Side-chain swaps in a nanobody designed against NapD

The target is the chaperone NapD from Gammaproteobacteria.

Target sequence: MAICSLIVQANPQCLDTVKESLGAMKGVEVHAHNEQGKMVVSIDHPSRTYCSQAMSDMTQIQGVMSTSLVYEYQEDLEPGFASK

Starting nanobody, numbered sequentially along the chain: QVQLVESGGGVVQTGDSLMLSCTVSGHASEILNMGWFRQTPRKQREFVAAIIISRGREIYGNSVKGRFTVSRDNAKNMVYLRMNSLKPEDTAVYFCAVRAILQRDKYYLSLEWYWGQGTQVTVSS

Here is the predicted structure of the unmutated complex.
Amino acid sequence: MAICSLIVQANPQCLDTVKESLGAMKGVEVHAHNEQGKMVVSIDHPSRTYCSQAMSDMTQIQGVMSTSLVYEYQEDLEPGFASK
Amino acid sequence: QVQLVESGGGVVQTGDSLMLSCTVSGHASEILNMGWFRQTPRKQREFVAAIIISRGREIYGNSVKGRFTVSRDNAKNMVYLRMNSLKPEDTAVYFCAVRAILQRDKYYLSLEWYWGQGTQVTVSS
């Protein structure tokens, strides 16, 4: 089980379409945004590696400029978040 | 600003149960998660348990799953950790934590952690 929080920076002109695309991704929620395209996003998914793959997939969405992991939790008994 | 105060720590025996409480006060635009972490001198801070508010569900670290239960008071001012079947390995300082959004205007948006000062739990052999 993993939960990841991140900041997604989107082109402000693409904000609505980016929000829609993010919301369609499994386990992904958009919690807030500002008018400059900064978005607070979470990923909640049973797969411990899903967060990394989802962040990579988010960079392919038209209008997404960057993603930044604001890490929430990584279990001590798993390999580190970066191990896979 | 969110302020957190933990209570309920102490010294107990292996196999005992203990309940920690956390009083949550102050203001945030939205609280995303409420939960517990723990720290021993030899390790980095370890995730214990949390409630994901928007999903209405609980998540547990593997080392405590099945033994610990996180819960929230209906009045929304308290979060609890019930710890059953305690082991010496559970000895740590336990921290209440809240993950919250602070949005002050159309430009200012931040995602913040708020932490309590911690409460010591010691489990004797």

All structures and effects on binding described here are computed predictions, not measurements.

The first candidate carries Asn33Asp in the binder's CDR1. The modeled complex suggests that this swap does not change binding relative to the starting design, which remains the reference. Neither side chain holds a steady contact with NapD, so the added charge appears to have no partner. Elsewhere, binder Arg99 gains packing on target Tyr71, and binder Arg55 loses its hydrogen bond to the backbone of target Gly27.

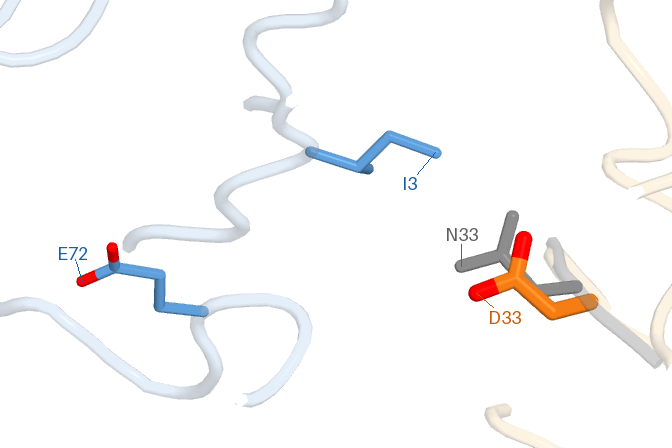
Asn33Asp near target Ile3 and Glu72, with the old side chain in gray, the new one in orange and target residues in blue. Dashes in these pictures mark polar contacts in a single prediction; some don't hold up in repeat predictions, and the text doesn't count them.

Tyr107Asp, in CDR3, leaves predicted affinity where it was, and the reference stands. Packing against target Gln36 disappears with the ring, but the hydrogen bond to target Asn34 survives because it comes from the binder's backbone. The ring seems dispensable, although new contacts elsewhere, with target Tyr71, Tyr73 and Asp76, may offset its loss.

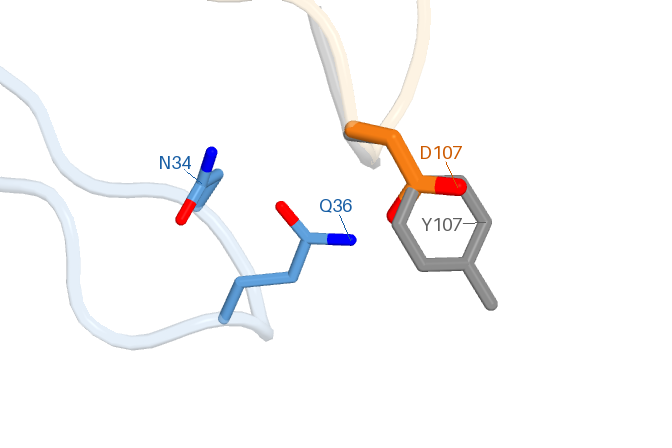
Tyr107Asp with target Asn34 and Gln36.

The affinity of the Arg55Tyr+Tyr107Ser+Leu111Ile candidate is estimated to be lower than that of the reference, and it is set aside. It has no reliable modeled pose, so only the old contacts offer clues. In CDR2, Arg55 contacts target Gly27 and forms a salt bridge with target Glu29, which tyrosine cannot do. In CDR3, Leu111 rests on target Val40. Since position 107 has already tolerated losing its ring, the other two swaps are likelier causes.

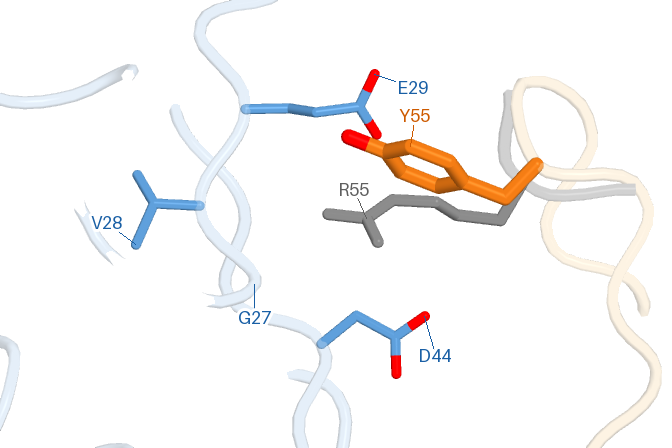
Arg55Tyr, laid onto the reference pose, with target Gly27, Val28, Glu29 and Asp44.

Ser54Gln+Ile59Trp+Ile101Leu is predicted to perform far worse than the reference and is dropped. Its placement on NapD is uncertain. In the reference, CDR2's Ser54 hydrogen-bonds to target Glu29, Ile59 grazes target Ile3, and CDR3's Ile101 sits against target His31, Ala32 and Val40. Longer, bulkier or differently branched side chains could disturb any of these sites, and their effects cannot be separated.

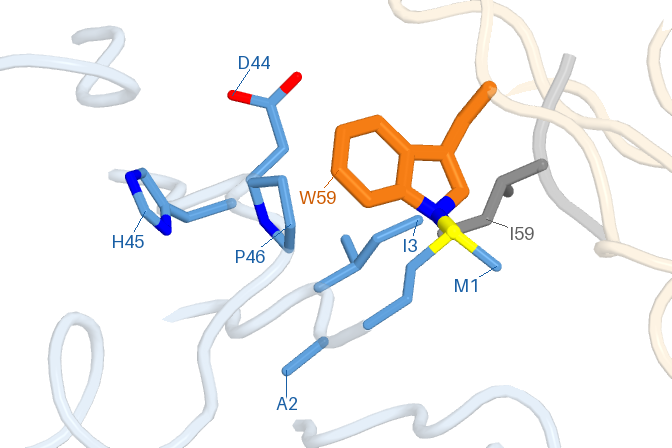
Ile59Trp with target Met1, Ile3, Asp44 and neighboring residues.

When Ile101Gly alone is introduced, predicted binding is greatly weakened, and the swap is rejected. No dependable pose emerges. Glycine removes the side chain that covers target His31, Ala32 and Val40 and makes the loop more flexible. Nonpolar packing on this strand surface therefore appears important.

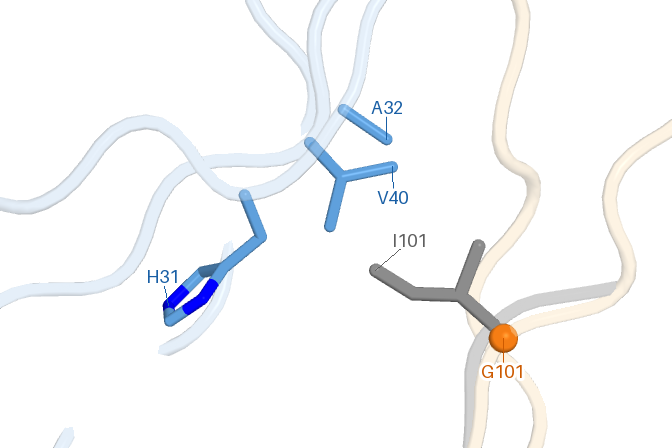
Ile101Gly, laid onto the reference pose, with target His31, Ala32 and Val40.

Modeling suggests that Leu32Asn+Arg57Met+Leu109Ile loosens binding sharply, so the reference is kept. The candidate cannot be placed with confidence. Asparagine makes CDR1's nonpolar contact with target His31 polar, and methionine removes the charge that pairs CDR2's Arg57 with target Asp44. Isoleucine reshapes CDR3's Leu109, which nestles among target Ala32, His33, Asn34, Lys38 and Val40 and makes a backbone hydrogen bond to that lysine. Any of these changes could be costly.

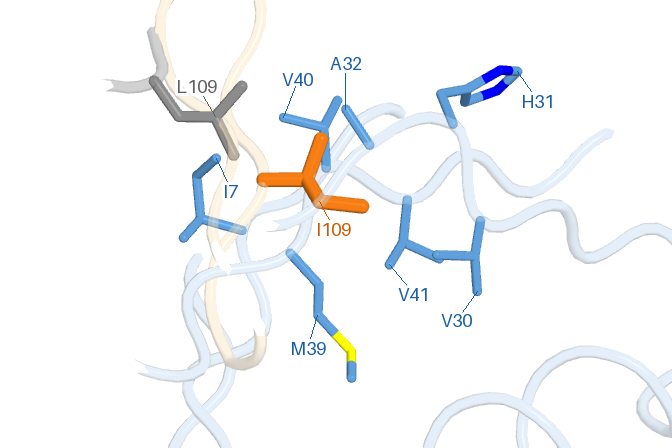
Leu109Ile, laid onto the reference pose, with target His31, Ala32, Val40 and nearby residues.

The model suggests that Ser54Leu+Leu109Gly leaves affinity far lower than before, and neither swap is kept. The pose is again unresolved. Leucine has no hydroxyl to offer target Glu29, and glycine cannot fill the space between target Ala32 and Val40. Either loss could explain the decline.

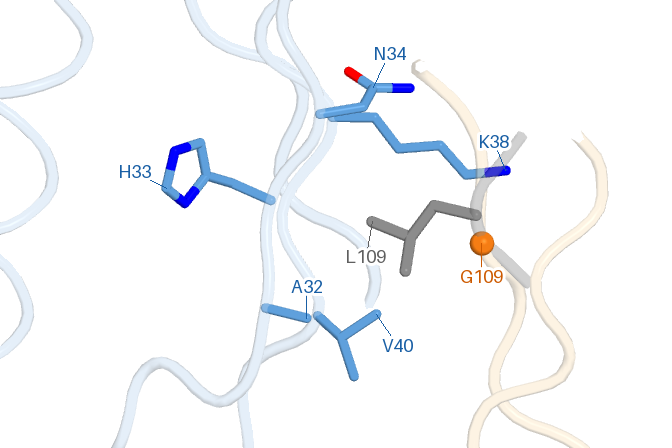
Leu109Gly, laid onto the reference pose, with target Ala32, His33, Asn34, Lys38 and Val40.

For Leu32Trp+Ile59Thr, estimated affinity is far below that of the reference, which stays in place. No trustworthy pose is obtained. Binder Ile59 only brushes target Ile3, whereas Leu32 lies against target His31. Crowding by the large tryptophan ring is thus plausible, though threonine may contribute.

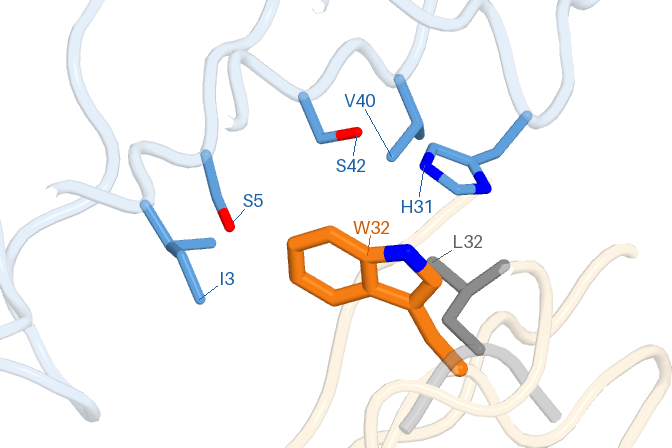
Leu32Trp with target Ile3, Ser5, His31, Val40 and Ser42.

The CDR3 candidate Lys106Tyr+Leu109Tyr performs far worse than the reference in the prediction and is discarded. Its binding mode is unclear. Binder Lys106 rests on target Glu35 and shares a backbone-to-backbone hydrogen bond with it, which in principle needs no particular side chain. A rigid, polar-tipped ring may be harder to accommodate in the close surroundings of Leu109, but that swap is not isolated.

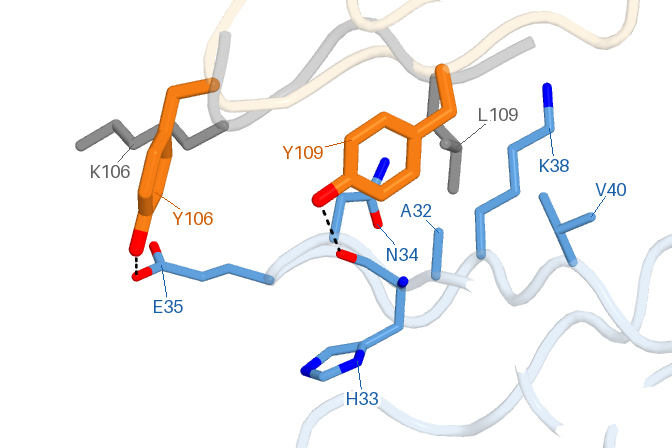
Lys106Tyr+Leu109Tyr with target Ala32, His33, Asn34, Glu35, Lys38 and Val40.

With Arg55Lys, modeled binding is essentially unchanged, and the reference keeps its arginine. Where arginine contacts target Gly27 and Glu29, lysine lies against target Asp44 and forms a salt bridge there. A flexible positive side chain can apparently use either acidic partner.

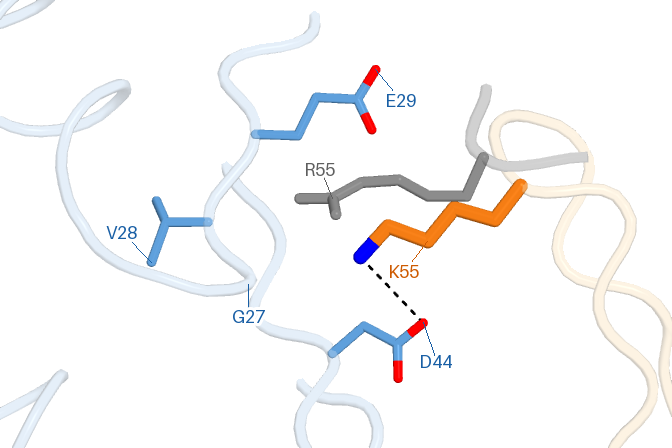
Arg55Lys with target Gly27, Val28, Glu29 and Asp44.

The modeled complex suggests that Glu30Lys+Asn33Asp+Lys106Pro tightens binding, and this candidate becomes the reference. Asp33 now hydrogen-bonds to and rests against target Tyr73, while binder Arg99 gains a hydrogen bond to target Ser5. In CDR1, Lys30 only skims target His31, as glutamate does, though its charge may better suit this acidic target. Pro106 retains the packing and backbone bond with target Glu35 and may stiffen the loop. Asn33Asp alone is neutral in the starting design, so the gain seems to need at least one of its companions.

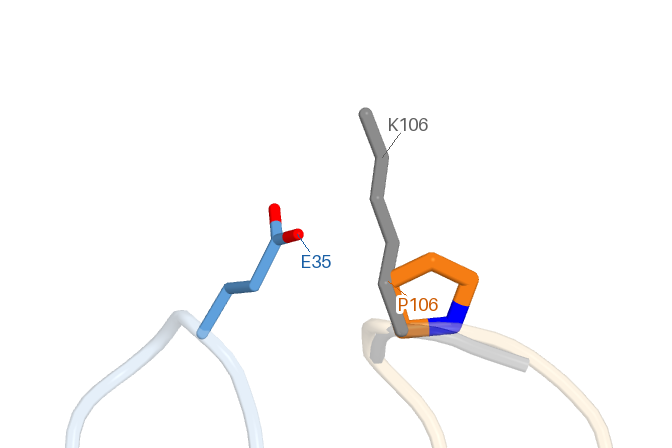
Lys106Pro with target Glu35.

Glu58Thr+Leu111Val raises predicted affinity further, and both swaps are carried forward. In CDR2, Glu58 has no steady contact, and threonine comes lightly against target Glu75, so removing a negative charge may ease repulsion. Valine at 111 keeps the packing on target Val40 but gives up leucine's contact with target Val70. The contacts alone do not explain the gain or show which swap supplies it.

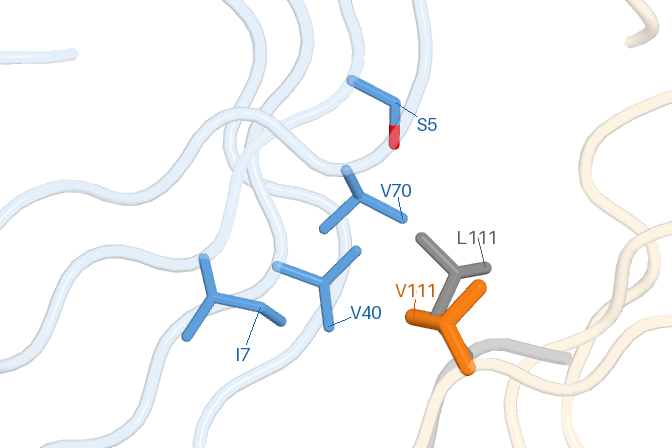
Leu111Val with target Ser5, Ile7, Val40 and Val70.

The Lys30Gly+Leu32Tyr+Leu109Trp candidate is estimated to bind far more weakly than the reference and is not adopted. It yields no convincing pose. Glycine removes only a marginal contact with target His31, while aromatic rings replace the leucines that fit against target His31 and the Ala32 and Val40 patch. Poor shape matching at either leucine site is a reasonable inference.

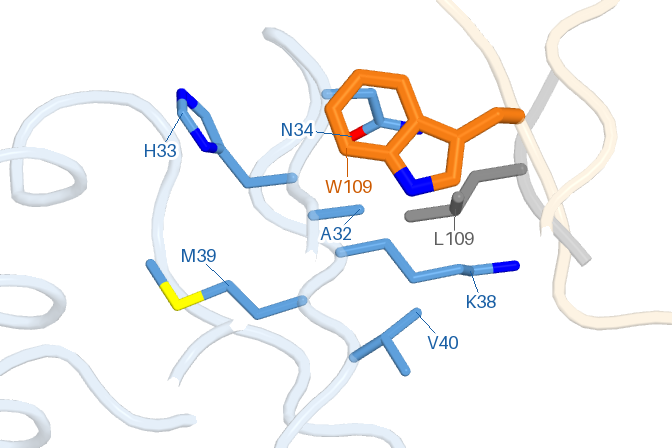
Leu109Trp with target Ala32, His33, Asn34, Lys38, Met39 and Val40.

Arg57Pro is predicted to perform far worse than the reference, so arginine stays. Arg57 lies along target Met1 and Ile3 and forms a salt bridge with target Asp44, whereas proline scarcely reaches that aspartate. New packing by binder Arg99 on target Tyr71 and binder Val111 on target Val70 does not compensate. Length and charge both seem useful here, although proline may also distort CDR2.

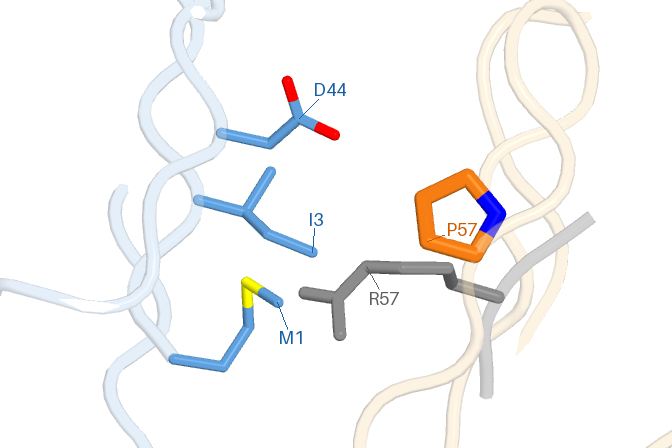
Arg57Pro with target Met1, Ile3 and Asp44.

When Arg99Leu is introduced in CDR3, predicted binding improves, and this candidate becomes the reference. Leucine gives up arginine's hydrogen bond to target Ser5 and makes only glancing contact with that residue and target Val70. Binder Arg55 also loses its salt bridge to target Glu29. However, framework Phe37 now meets target Tyr71, and binder Val111 reaches target Ile7 and Val70. The benefit appears indirect: a smaller, uncharged residue may let neighboring nonpolar surfaces close together.

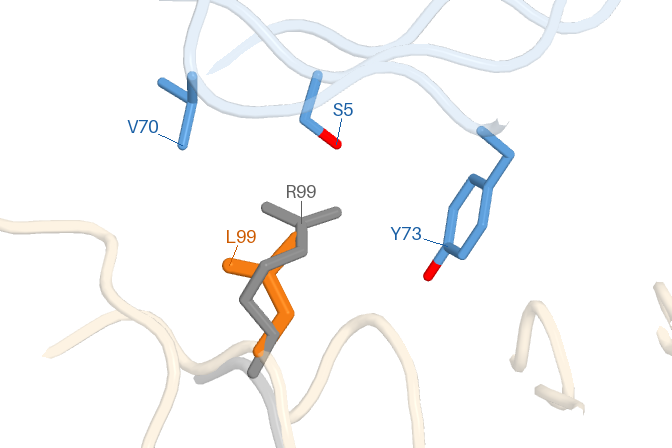
Arg99Leu with target Ser5, Val70 and Tyr73.

Modeling suggests that Tyr107Lys does not change binding, and tyrosine is retained. Lysine preserves the backbone hydrogen bond to target Asn34 and the packing on target Gln36, and adds contact with target Glu35. With tyrosine, aspartate and lysine all tolerated, this position probably contributes mainly through its backbone.

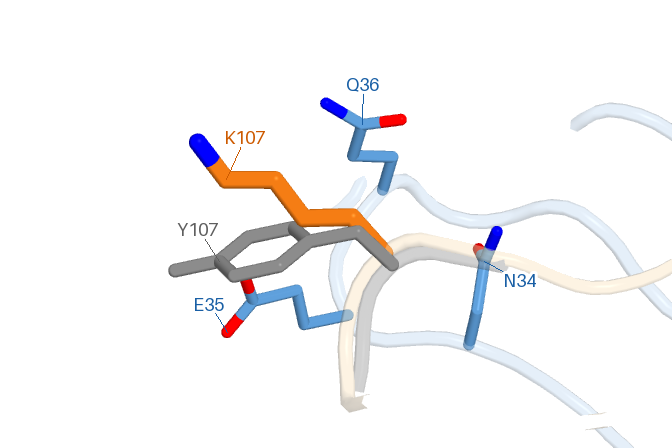
Tyr107Lys with target Asn34, Glu35 and Gln36.

Asp33Leu+Leu99Lys leaves predicted affinity much lower than before, and the reference holds. The binder shifts on the target. Leu33 cannot make aspartate's hydrogen bond to target Tyr73 and lies on target Phe81 instead, while Lys99 presses on target Val70. Binder Ala50 and Ile52 leave target Tyr73 and binder Phe37 leaves target Tyr71, as binder Ile52 moves onto Tyr71 and framework Phe47 meets target Pro79 and Phe81. The lost hydrogen bond, the charge beside a nonpolar surface, or both may drive this rearrangement.

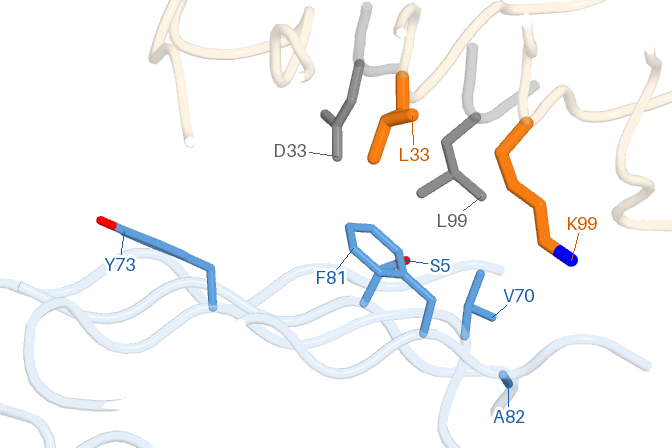
Asp33Leu+Leu99Lys with target Ser5, Val70, Tyr73, Phe81 and Ala82.

The affinity of Arg55Lys+Leu109Phe is estimated to be far lower than that of the reference, and the pair is rejected. Arg55 pairs with target Asp44 in this reference, and lysine switches to target Glu29. Phe109 keeps leucine's contacts, and binder Lys30 gains a hydrogen bond to the backbone of target His31. However, binder Ile101 loses target His31 and Ala32, and binder Gln103 loses its hydrogen bond to the backbone of target His33. Because Arg55Lys alone is neutral in the starting design, the likelier explanation is that the phenyl ring pushes neighboring CDR3 residues away.

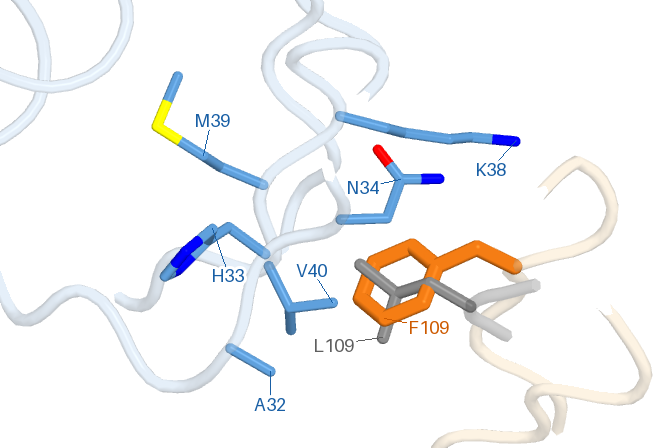
Leu109Phe with target Ala32, His33, Asn34, Lys38, Met39 and Val40.

The best design overall carries Glu30Lys+Asn33Asp+Glu58Thr+Arg99Leu+Lys106Pro+Leu111Val. It has a confidently modeled interface and is predicted to bind far better than the starting design.

Final sequence: QVQLVESGGGVVQTGDSLMLSCTVSGHASKILDMGWFRQTPRKQREFVAAIIISRGRTIYGNSVKGRFTVSRDNAKNMVYLRMNSLKPEDTAVYFCAVLAILQRDPYYLSVEWYWGQGTQVTVSS

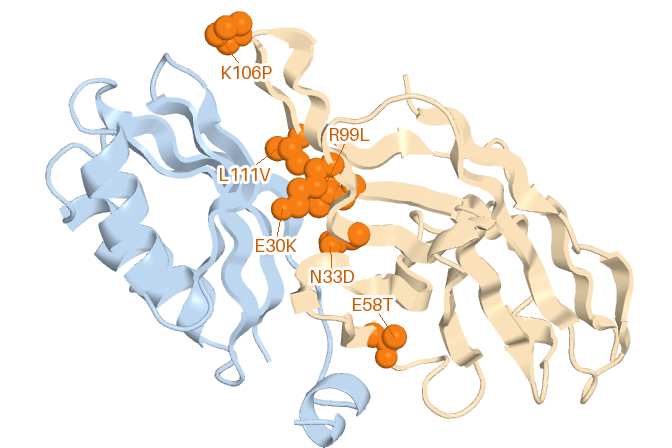
The final complex, with the target in pale blue, the binder in pale orange and side chains that differ from the start as orange spheres.

The predictions favor a binder that covers NapD's strand surface with closely fitting aliphatic side chains. Binder Ile101 and Leu109 cover the patch around target Ala32 and Val40, Leu32 meets target His31, and Val111 bridges target Ile7, Val40 and Val70. Leucine is preferred to arginine at binder position 99. Every candidate altering binder position 32, 101 or 109 fares far worse in the model, though only Ile101Gly is tested alone.

Around this core, the predictions favor long positive side chains at binder positions 55 and 57, facing target Glu29 and Asp44, and retention of the small hydrogen-bonding Ser54 beside target Glu29. Target Tyr73 is served by a hydrogen bond from binder Asp33 and packing from Phe47, Ala50, Ile52, Ile59 and Trp113, while binder Phe37 and Trp113 cover target Tyr71. Binder positions 106 and 107 hold the target's Asn34 and Glu35 through backbone bonds, accepting proline at 106 and varied side chains at 107. The changes to avoid, as modeled, are glycine or aromatic bulk in the aliphatic core, a positive charge at 99, and loss of the long, charged side chain at 57.